A binder for this site must solve a mixed chemical problem: an exposed strand offers backbone hydrogen bonds, while nearby helices present greasy side chains among charged and polar ones. The target is a type II toxin-antitoxin system RelE/ParE family toxin from Methylotenera sp. All structures and outcomes here reflect a computer model's picture of the interface, with nothing measured in a lab.

Target sequence: MYTFIELPIFTRYAADYFGDDALAELQASIAKNPNQGDVIRGTNGVRKLRWSRAGMGKRGGVRVIYFVQDSLGRIWLLTVYAKSSQENIAVSTLNQLKEVAENANII

Starting minibinder: MKRIKWGLDKPATDKTLESRMLEVRIVFVENGKDIEAAREFAEWFMKNLSEKQRERLKKFLDELEKEVQ

Each round mutates the reference, the best design so far. Residues belong to the binder unless marked as the target's.

## Round 1

Q: How does Arg20Ala + Glu30Phe, in the first helix, fare?

A: It ranks far worse. Arg20 originally touches target Pro8 and Glu30 touches target Ile89, but the variant cannot be placed reliably, leaving the cause open.

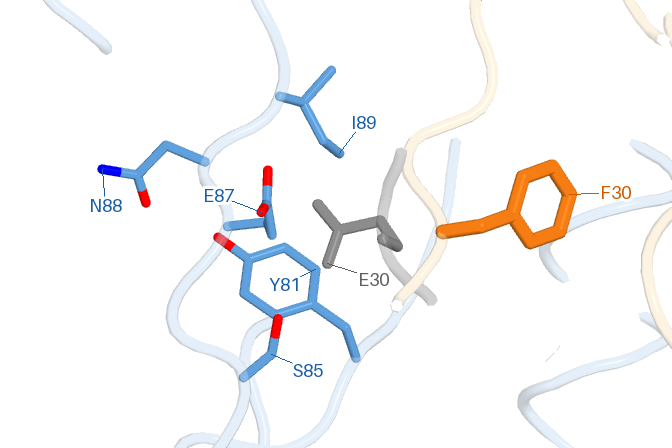
Glu30Phe overlaid on the reference pose near target Tyr81 and Ile89, with the old side chain gray, the new orange and target residues blue. These views use one predicted model apiece and draw its polar contacts as dashes; some don't hold up in repeat predictions, and the text doesn't count them.

## Round 2

Q: What follows from Ile4Leu + Arg20Tyr?

A: The ranking is essentially unchanged, so the reference stays. In the N-terminal loop, Leu4 loses contact with target Ile5 but keeps the backbone hydrogen bonds to target Phe4 and Glu6. Tyr20 covers target Pro8 as arginine does, suggesting that charge is dispensable there.

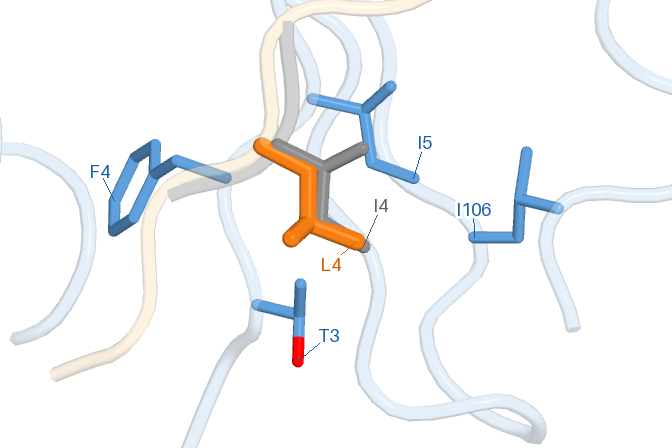
Ile4Leu beside target Thr3, Phe4 and Ile5.

## Round 3

Q: What does Met1Leu + Glu30Phe do?

A: Predicted binding is much weaker. The reference's Met1 lies against target Phe4, Gln27 and Ala28, while the variant has no dependable placement. Phe30, shared with round 1, is a suspect.

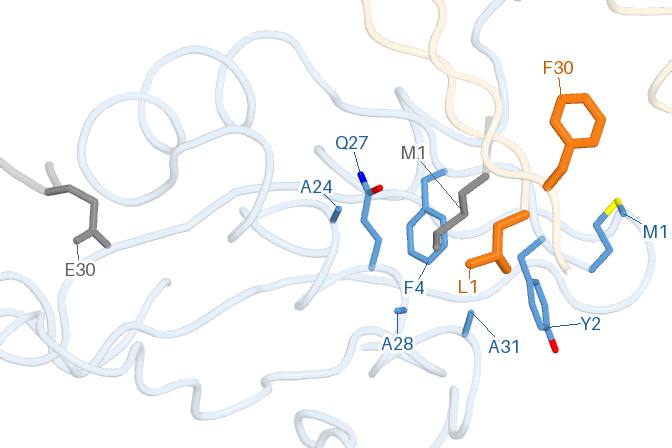
Met1Leu + Glu30Phe, with target Phe4, Gln27 and Ala28.

## Round 4

Q: How does Leu22Lys + Glu30Leu compare?

A: It ranks far worse, with its position on the target uncertain. Leu22 rests on target Gln96 and Leu97, where a charge may be unwelcome, but losing Glu30 could also be responsible.

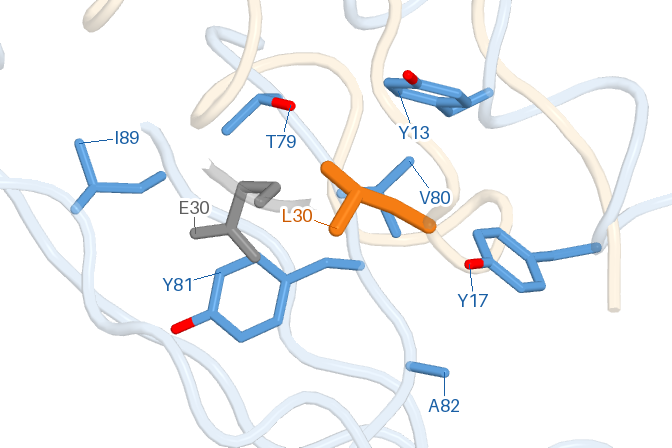
Glu30Leu overlaid on the reference pose near target Tyr13 and Ile89.

## Round 5

Q: What comes of Glu23Leu + Val27Phe, a helical turn apart?

A: The pair ranks better and becomes the reference. Glu23 sits against target Leu7 and Ile9, hydrogen-bonding to the latter's backbone; Leu23 instead meets target Pro8 and Val100. Phe27 keeps valine's contacts with target Ile9 and Tyr13 and adds target Arg12. Removing a charge from greasy surroundings and covering more surface could both help.

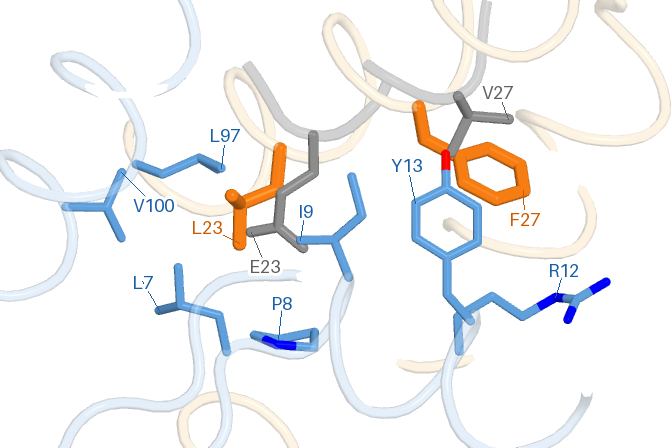
Glu23Leu + Val27Phe among target Pro8, Ile9, Arg12, Tyr13 and Val100.

## Round 6

Q: How does the loop respond to Met1Ile + Trp6Phe?

A: Predicted binding is weaker. Ile1 trades target Ala31 for Gln27. Phe6 keeps tryptophan's neighbors, including target Leu7, Trp76 and Val100, but loses the backbone hydrogen bond to target Glu6. The smaller ring may anchor the loop less well.

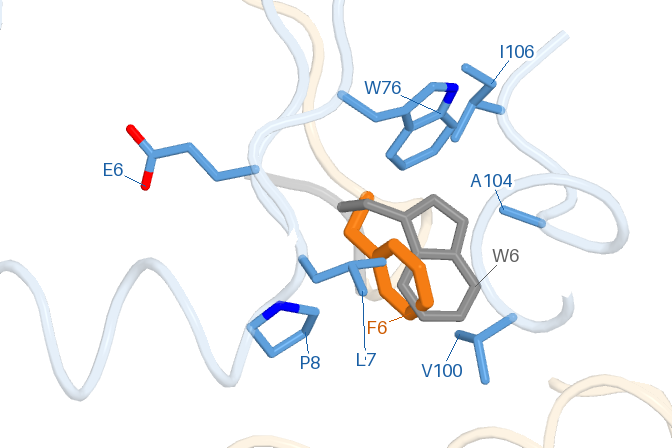
Trp6Phe near target Glu6, Leu7, Trp76 and Val100.

## Round 7

Q: Where does Lys15Leu + Ile26Leu, in the first helix, rank?

A: It ranks far worse, and no trustworthy pose emerges. Lys15 has no lasting target contact, whereas Ile26 nestles against target Ile9, Thr93 and Leu97. Isoleucine's branching may matter there, though the mutations are not tested separately.

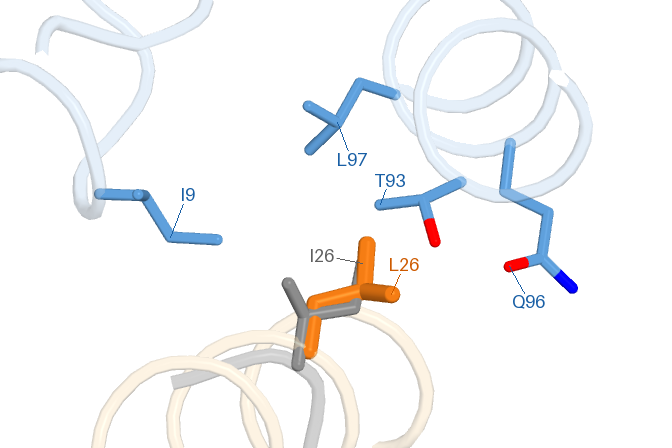
Ile26Leu with target Ile9, Thr93 and Leu97.

## Round 8

Q: What happens with Leu23Trp + Glu30Met?

A: Predicted binding is much weaker. Trp23 adds target Leu7 and Ile9 to leucine's contacts. Met30 exchanges glutamate's hydrogen bond to target Tyr13 for packing on target Ile9, Thr79 and Thr93. Ser19, Leu22 and Ile26 each lose a contact, so the bulk may displace the helix.

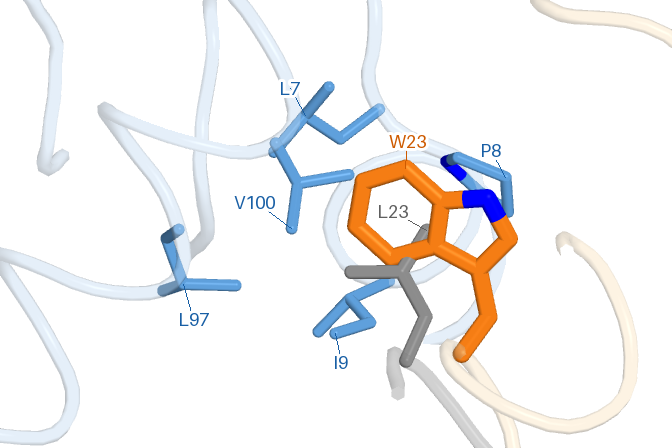
Leu23Trp among target Leu7, Pro8, Ile9 and Val100.

## Round 9

Q: What is the effect of Lys5Ile + Trp44Val, in the loop and second helix?

A: Predicted binding is stronger, and this becomes the reference. Lys5 touches only target Thr11, while Ile5 also reaches target Glu6 and Pro8. Val44 gives up tryptophan's contacts with target Thr11 and Arg12. The added loop packing is a plausible cause, but either mutation could contribute.

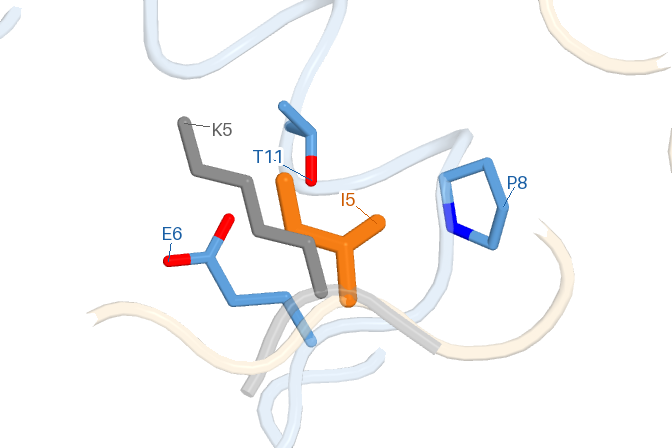
Lys5Ile beside target Glu6, Pro8 and Thr11.

## Round 10

Q: How does Arg3Thr + Ile4His fare in the loop?

A: This variant ranks far worse. Thr3 touches target Phe4 and Glu6 but cannot replace arginine's salt bridge to that glutamate. His4 gains a backbone hydrogen bond to target Phe4 yet loses packing on target Ile5. Backbone pairing alone seems insufficient.

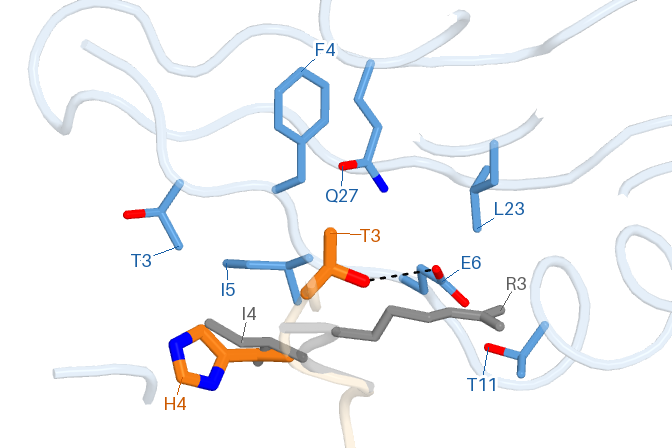
Arg3Thr + Ile4His along target Phe4, Ile5 and Glu6.

## Round 11

Q: What does Ile4Met + Trp6Phe bring?

A: Much weaker predicted binding results. Both residues keep their predecessors' contacts, with Met4 adding target Thr3 and Phe6 adding target Ala104, while Met1 leaves target Leu23 and Ala24. The contacts do not readily explain so large a drop.

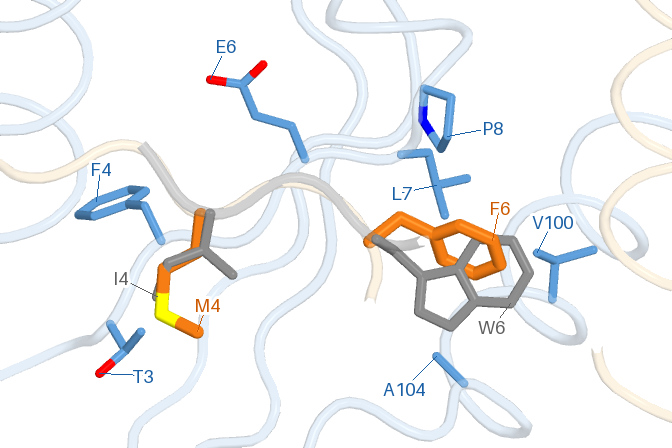
Ile4Met + Trp6Phe with target Thr3, Glu6, Leu7 and Ala104.

## Round 12

Q: How does Ile5Lys + Glu30Leu compare?

A: It ranks worse. Restoring lysine loses isoleucine's contact with target Pro8, while Leu30 settles against target Ile89, which glutamate only grazes. This fits a role for Ile5, although position 30 clouds the comparison.

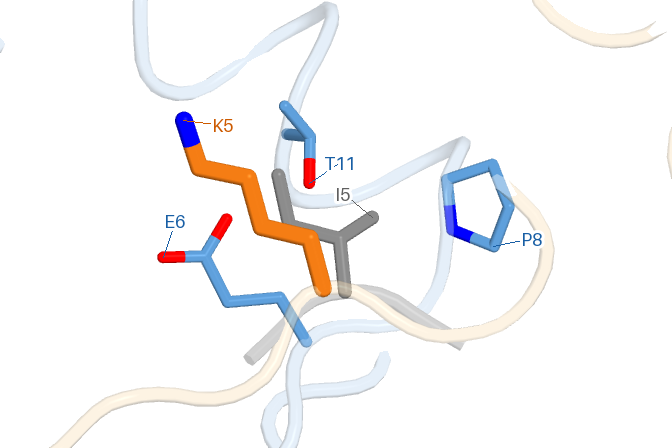
Ile5Lys near target Glu6, Pro8 and Thr11.

## Round 13

Q: What results from Met1Val + Ile5Asn?

A: Predicted binding is weaker. Val1 stays on target Leu23 and Ala24, trading target Gln27 for Asp20. Asn5 leaves target Pro8 and Thr11 and merely brushes the strand, suggesting that a small polar group covers this patch poorly.

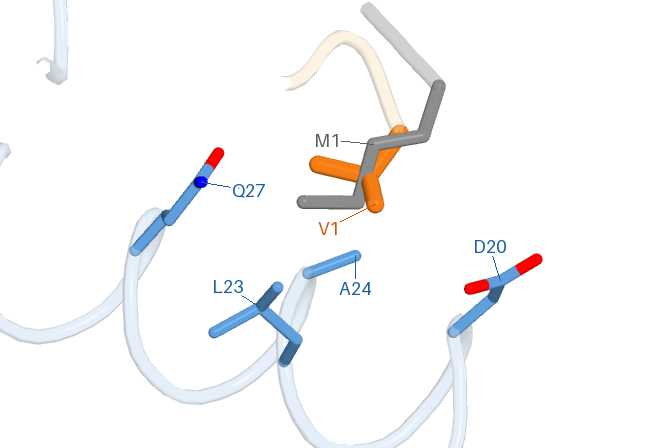
Met1Val beside target Asp20, Leu23, Ala24 and Gln27.

## Round 14

Q: Where does Arg3Asp + Phe27Tyr land?

A: It ranks far worse, and the binder shifts. Tyr27 adds a hydrogen bond to target Arg12 and packing on target Ile9. Asp3 loses arginine's salt bridge and has no stable contact, perhaps because target Glu6 repels it.

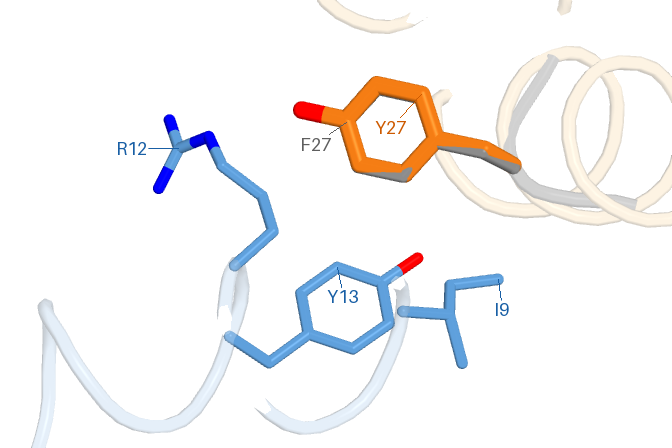
Phe27Tyr with target Ile9, Arg12 and Tyr13.

## Round 15

Q: What follows from Arg3Ile + Trp6Tyr?

A: Predicted binding is much weaker, and the placement is unreliable. Isoleucine cannot form the salt bridge to target Glu6, and tyrosine brings a hydroxyl to tryptophan's largely nonpolar site by target Leu7 and Trp76. Either could be costly.

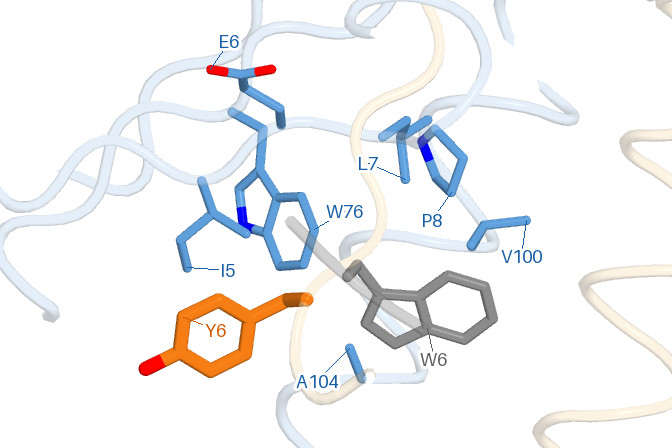
Trp6Tyr overlaid on the reference pose near target Leu7, Trp76 and Val100.

## Round 16

Q: How does Ile5Leu + Thr16Val fare?

A: It ranks far worse. Leu5 keeps target Glu6 and Thr11 but misses Pro8, hinting that shape matters as well as greasiness. Position 16, in the first helix, makes no sustained target contact with either residue, so the size of the drop is unexplained.

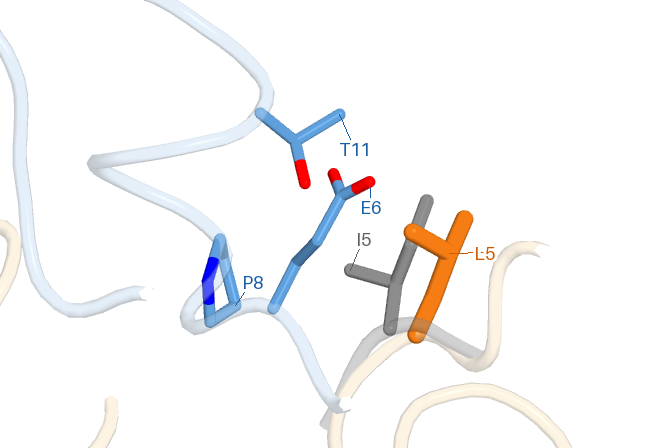
Ile5Leu beside target Glu6, Pro8 and Thr11.

## Round 17

Q: What does Arg3Tyr + Ile5Val do?

A: Predicted binding is much weaker. Val5 preserves isoleucine's contacts, whereas Tyr3 lies against target Phe4 and Glu6 without a salt bridge. Losing arginine is the likelier cause, though valine's smaller size could contribute.

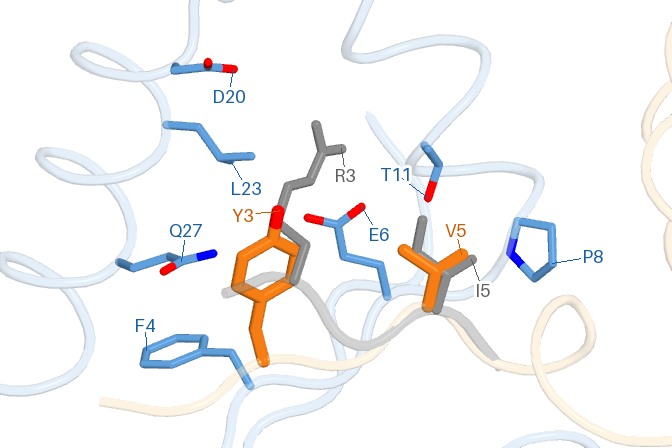
Arg3Tyr + Ile5Val with target Phe4, Glu6, Pro8 and Thr11.

## What the target wants

The best design comes from round 9. It carries Lys5Ile + Glu23Leu + Val27Phe + Trp44Val and ranks far better than the start, with a confidently predicted interface.

Final sequence: MKRIIWGLDKPATDKTLESRMLLVRIFFVENGKDIEAAREFAEVFMKNLSEKQRERLKKFLDELEKEVQ

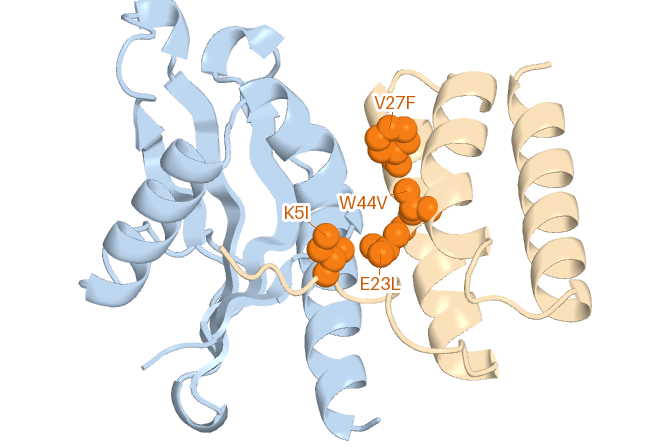
The final complex, with the target pale blue, the binder pale orange and side chains differing from the start as orange spheres.

The predictions favor a loop that pairs with the target's strand through the backbones of Ile4 and Trp6. Along it, they favor Arg3 to bridge target Glu6, branched Ile5 over target Pro8 and Thr11, and the large Trp6 ring against target Leu7, Trp76 and Val100.

On the first helix, they favor aliphatic Leu23 and Ile26 around target Ile9, and aromatic Phe27 against target Arg12 and Tyr13. Asn31 hydrogen-bonds to that tyrosine, while Phe41 and Phe45 of the second helix cover target Pro8.

Because mutations come in pairs, individual effects remain inferences. Still, the predictions argue against replacing Arg3 or Ile5, shrinking Trp6, or putting a large hydrophobic residue at position 30.